Mutating a minibinder against a Paenibacillus DUF6933 protein

A binder at this site had to meet two chemical demands at once: pair with the polar backbone of an exposed β-strand, and cover the largely hydrophobic helix and sheet surfaces on either side, which were fringed with basic residues. The target was a DUF6933 domain-containing protein from Paenibacillus, possibly just one domain of it, and the binder was a 90-residue miniprotein. All structures and mutation effects here were predicted by computer rather than measured.

Target sequence: MLIFKATKDTLKDLKIQPGTVGKSDLFFCWHVNIFNLYRKKHYVFMNDLTRLSLTVTGIRSGQNQKLKELFLNGLDGIIDLSIRL

Starting binder: NKYEVFIIESPVKGDPNAKLLFIMRRPKGASPDAPPELLQPFPSKDPDIGKKIAKVYVDFLKENYPDLSPKEMGGVQKELQEYAVKKLNQ

In the starting model, the binder's third strand ran alongside target T55 and T57. Its second strand faced the target helix carrying L70 and L81, while its two helices covered the target's sheet. Each trial made one binder mutation in the reference, meaning the best design so far, and only a mutation that came out ahead was carried forward.

Trial 1 was I49M, in the binder's first helix, where isoleucine rested against target Y38. It came out behind in the prediction. Methionine kept Y38 and also reached target K40 and H42, but binder K52 lost Y38 and binder I53 lost target F35. The longer chain may have gained its reach at the expense of its neighbours' packing.

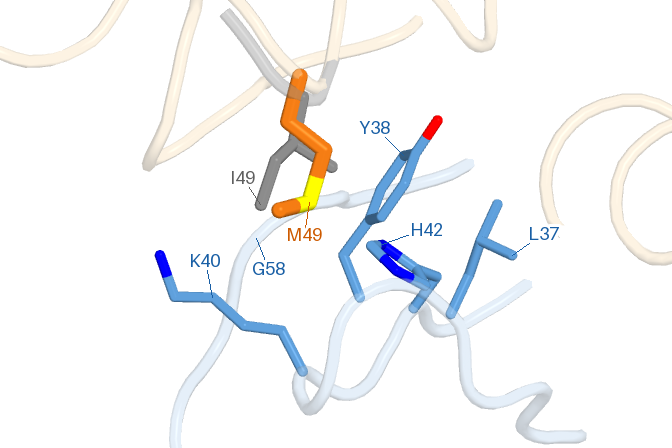
I49M near target Y38, K40 and H42, with the old side chain in gray, the new one in orange and target residues in blue. Each close-up shows one of several predicted models, with close polar atoms joined by dashes; a bond that most other predictions lack is treated as absent in the text.

Trial 2, K52W, replaced a lysine one turn along that helix, also lying against target Y38. This variant was expected to be a much weaker binder. It could not be placed reliably on the target, so no contacts explained the result, though a rigid indole may not have fitted where a flexible lysine did.

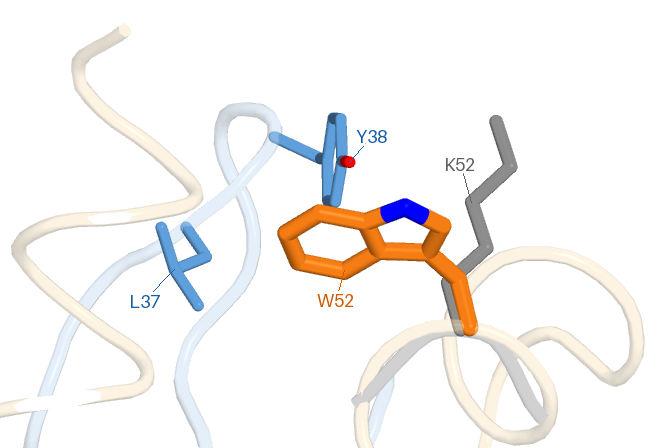
K52W laid onto the earlier design's pose, beside target L37 and Y38.

Trial 3, P35E, changed a loop proline that touched target L85. It fell far behind in the prediction, with no dependable binding arrangement. Putting a carboxylate against a leucine plausibly cost hydration without offering a polar partner in return.

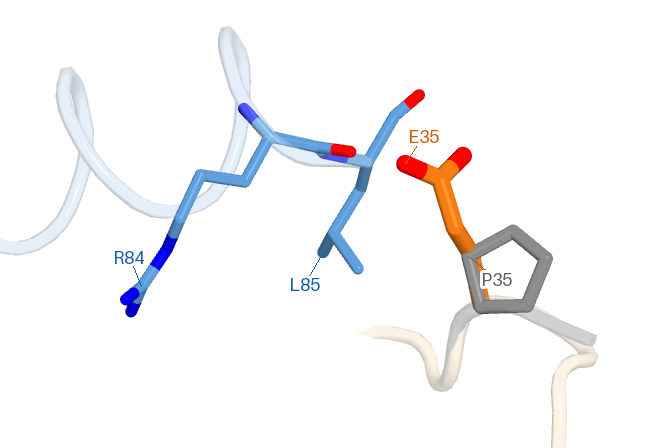
P35E laid onto the earlier design's pose, beside target R84 and L85.

Trial 4, I49Q, returned to the isoleucine on target Y38. The design came out far behind, and its modelled position was uncertain. Taken with methionine, this suggested that the spot preferred a compact, branched hydrophobe, and that polarity hurt more than extra length alone.

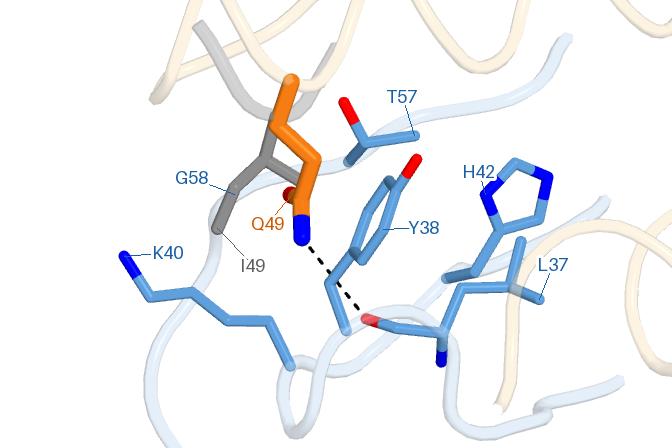
I49Q among target L37, Y38, K40 and H42.

Trial 5, D46E, lengthened a loop aspartate that formed a salt bridge with target K40. The prediction was essentially unchanged. Glutamate kept the bridge and lay against target K40 and G58, with small packing shifts elsewhere. Either acid apparently served.

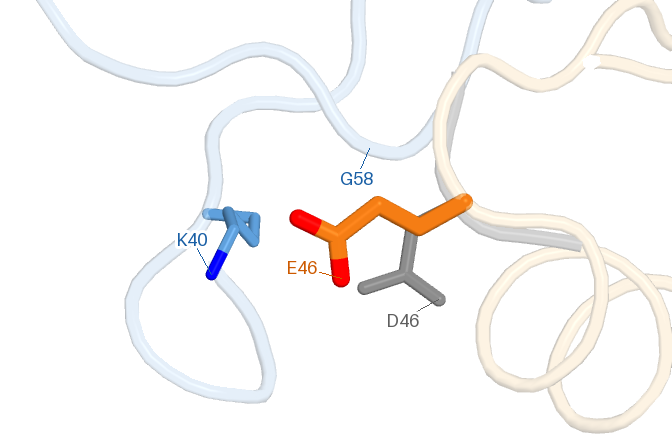
D46E next to target K40 and G58.

Trial 6, P35A, revisited the proline on target L85 and came out level with the reference. Alanine still touched L85. The ring therefore seemed dispensable, pointing to charge or size as the trouble with glutamate at this position.

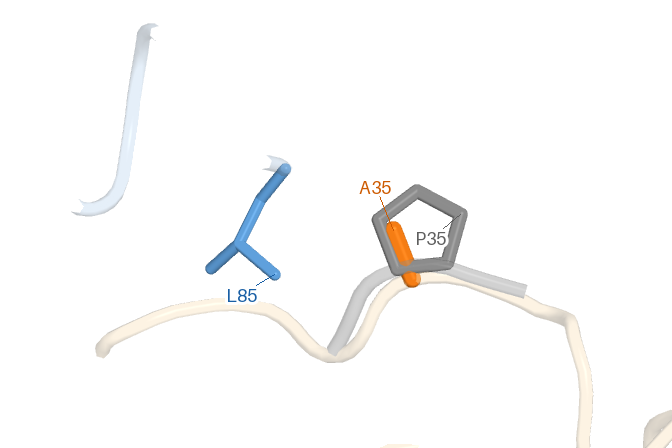
P35A beside target L85.

Trial 7, P43V, was in the binder's third strand, where proline contacted target L54 and L70 and made a backbone hydrogen bond with target T57. It came out far ahead in the prediction and became the reference. Valine kept the T57 bond, added a backbone bond with target T55, and nestled against target V56, L70 and G74. Proline has no amide hydrogen to donate, so the likely gain was fuller strand pairing, helped by a β-branched side chain well suited to strands.

Nearby contacts shifted too. Binder V12 moved from target L70 to N73, and binder L20 from target N73 to G77. Binder S10 gained a hydrogen bond to target R84, while binder D15 lost its salt bridge with target K66.

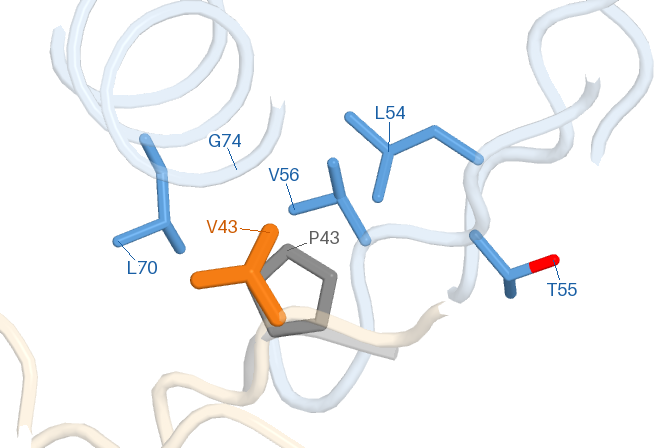
P43V with target L54, T55, V56, L70 and G74.

Trial 8, L38I, altered a third-strand leucine that leaned on target L81. Predicted binding stayed about the same. Isoleucine held that contact and binder I8 joined it, while the bond from binder S10 to target R84 disappeared. This patch seemed indifferent to where the side chain branched.

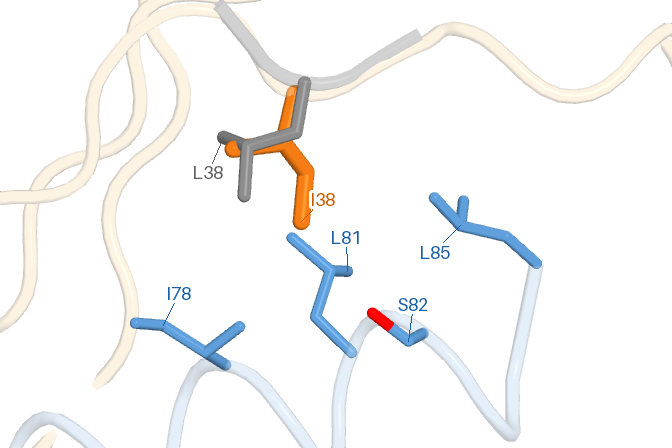
L38I near target I78, L81 and L85.

Trial 9, F42W, enlarged the third-strand ring lying across target T55 and T57. A much weaker binder was expected from this change. Tryptophan still covered both threonines, but binder L20, I53 and Q81 lost touch with target G77, T57 and V44, respectively. Such scattered losses suggested that the larger ring wedged the surfaces apart.

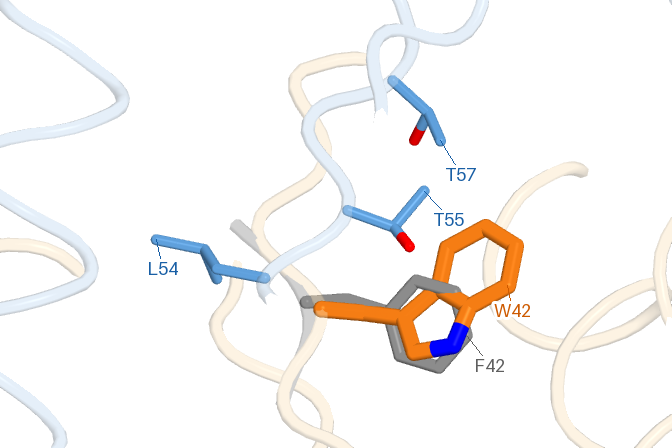
F42W alongside target L54, T55 and T57.

Trial 10, V12W, replaced a loop valine touching target N73. The prediction put it far behind. Tryptophan found no partner beyond N73, and binder S10, L20 and L38 lost their contacts with target R84, G77 and L81. Its bulk probably disturbed the binder's seating along the target helix.

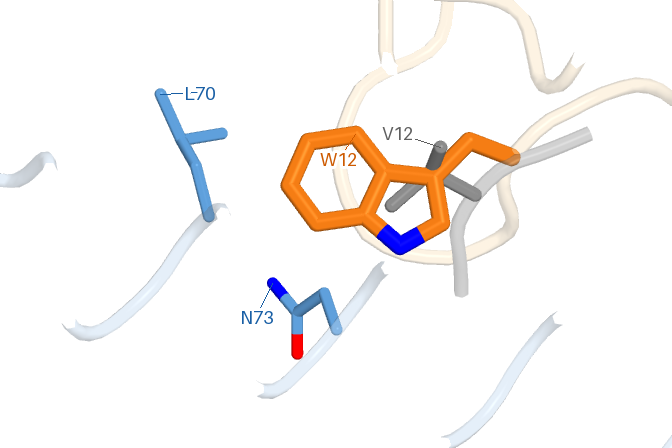
V12W near target L70 and N73.

Trial 11, K45D, reversed a charge in the loop after the third strand. The lysine made a backbone hydrogen bond with target T57 and sat close to target K66. The variant was expected to be a stronger binder and became the reference, now carrying P43V+K45D. Aspartate kept the backbone bond, contacted target L70 and formed a salt bridge with K66, and binder D15 regained its own bridge to that lysine. Exchanging repulsion for attraction was the likely benefit.

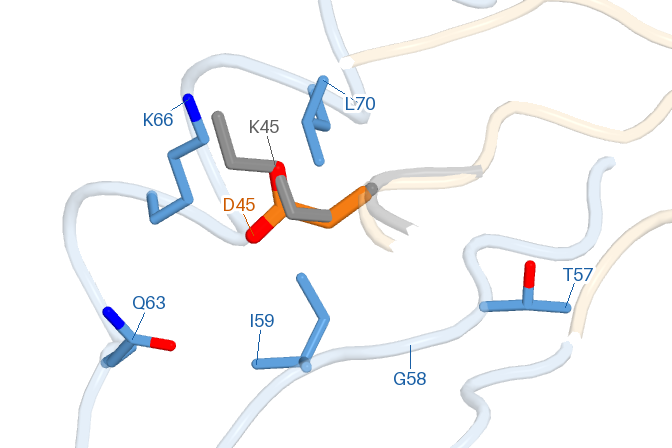
K45D with target T57, K66 and L70.

Trial 12, Q77M, changed a second-helix glutamine that touched target M46 and hydrogen-bonded to target S53. It came out about even in the prediction. Methionine lost the bond and only grazed target V44, M46, S53 and T55. That bond may have been worth little, since polar groups must give up water to pair with each other.

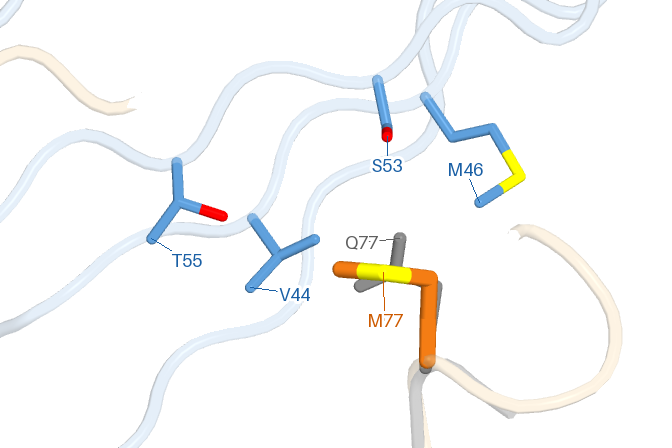
Q77M among target V44, M46, S53 and T55.

Trial 13, L68I, involved a loop leucine with no consistent target contact. The prediction hardly moved. Isoleucine also stayed clear of the target, so this conservative swap presumably had little to influence.

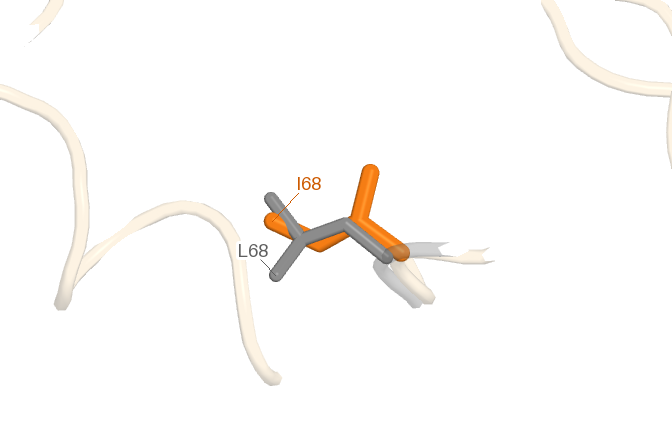
L68I, with no target residue close enough to be drawn.

Trial 14 tried D46E on the current reference, where the aspartate still paired with target K40. Again it came out level. Glutamate preserved the salt bridge and added packing against target K40 and G58, reinforcing the idea that the acid's length mattered little.

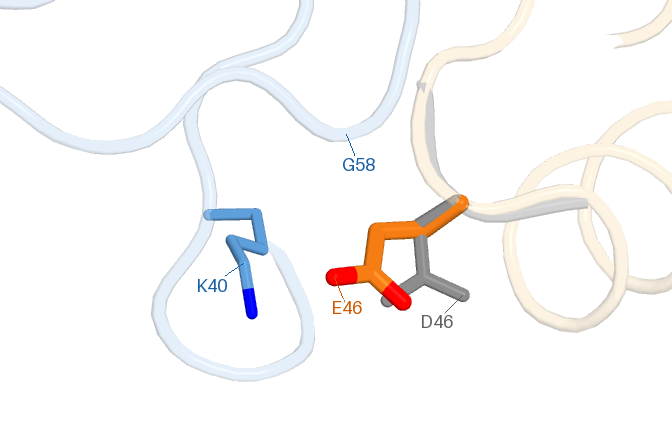
D46E beside target K40 and G58.

Trial 15, G74V, added a side chain to the binder's second helix, where glycine only brushed target M46. Expected binding was about unchanged. Valine settled against target M46 and R51, but this extra contact brought no evident benefit, for reasons the contacts did not reveal.

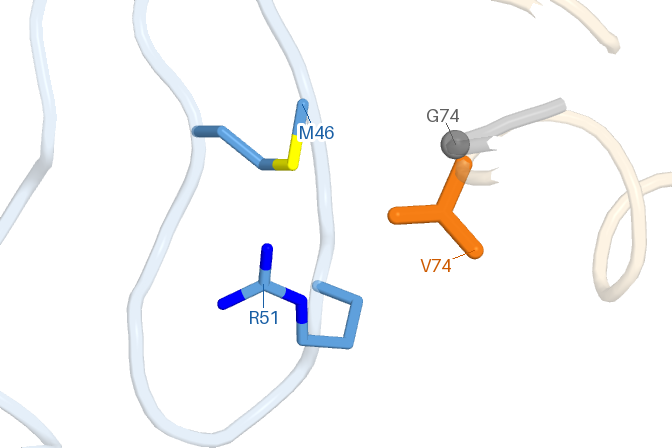
G74V next to target M46 and R51.

Trial 16, F22Y, added a hydroxyl to the second-strand phenylalanine that lay on target G77, I78 and L81. It came out far behind, and the prediction yielded no trustworthy placement. A glycine lets an aromatic ring approach a helix closely, and such a snug, nonpolar spot may have offered the hydroxyl neither room nor a partner.

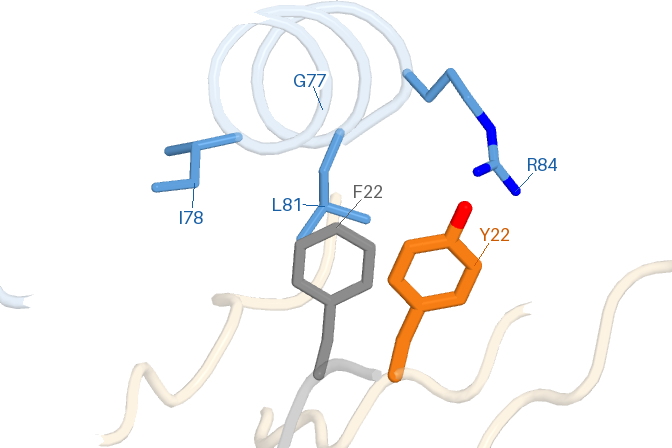
F22Y laid onto the earlier design's pose, near target G77, I78, L81 and R84.

Trial 17, F22L, replaced the same ring over target G77, I78 and L81 with a smaller aliphatic group. This design was expected to be a weaker binder. Leucine only skimmed L81, binder M24 and L38 lost that residue, and binder P36 lost target L85. New contacts elsewhere, including a hydrogen bond from binder Q81 to target N33, did not compensate. Together with tyrosine, this implied that the patch needed both the size and the nonpolar character of phenylalanine.

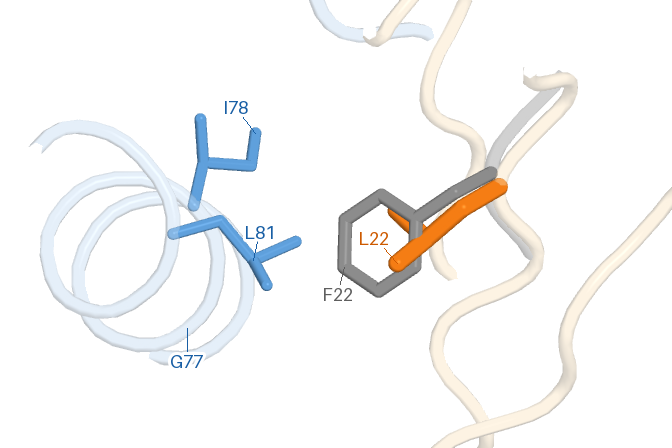
F22L with target G77, I78 and L81.

Trial 18, P36L, changed a loop proline resting on target L85. It came out neither ahead nor behind in the prediction. Leucine kept the contact, suggesting that either nonpolar residue could do the job.

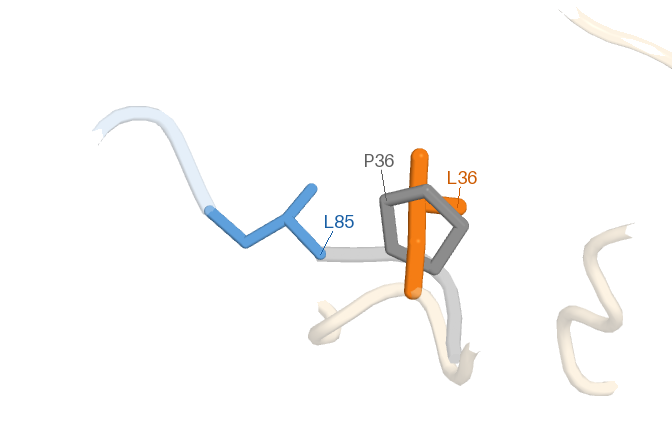
P36L beside target L85.

The best design overall was P43V+K45D, which had a confidently modelled interface and was expected to be a much stronger binder than the start.

Final binder: NKYEVFIIESPVKGDPNAKLLFIMRRPKGASPDAPPELLQPFVSDDPDIGKKIAKVYVDFLKENYPDLSPKEMGGVQKELQEYAVKKLNQ

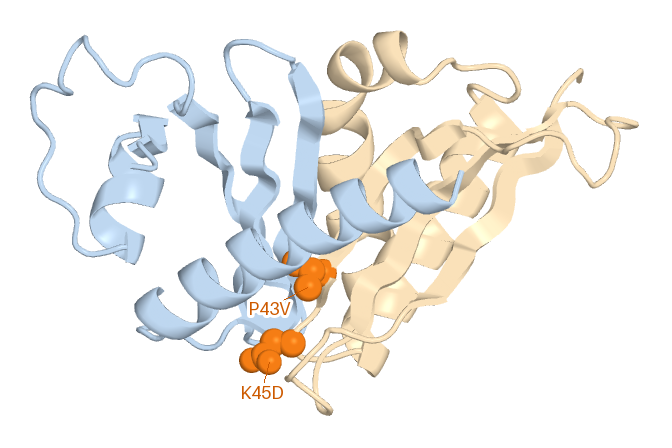
The whole final complex, with the target in pale blue, the binder in pale orange and the side chains changed by P43V+K45D as orange spheres.

Against this target, the predictions favored a binder strand, at positions 41 to 45, whose backbone paired with target T55 and T57. Binder position 43 did far better with valine than proline, probably because valine could donate a hydrogen bond while packing against target V56, L70 and G74. They also favored acids facing the target's lysines: aspartate at binder 45 for target K66, and either aspartate or glutamate at binder 46 for target K40.

Around that strand, the preferred packing came from closely fitted hydrophobes, namely phenylalanine at binder 22 and 42 and isoleucine at 49. Binder positions 36, 38, 68, 74 and 77 accepted the nonpolar swaps tried, as 35 accepted alanine, without predicted gain. The binder choices to avoid were tryptophan at 12, 42 or 52, tyrosine or leucine at 22, methionine or glutamine at 49, glutamate at 35, and a positive charge beside target K66.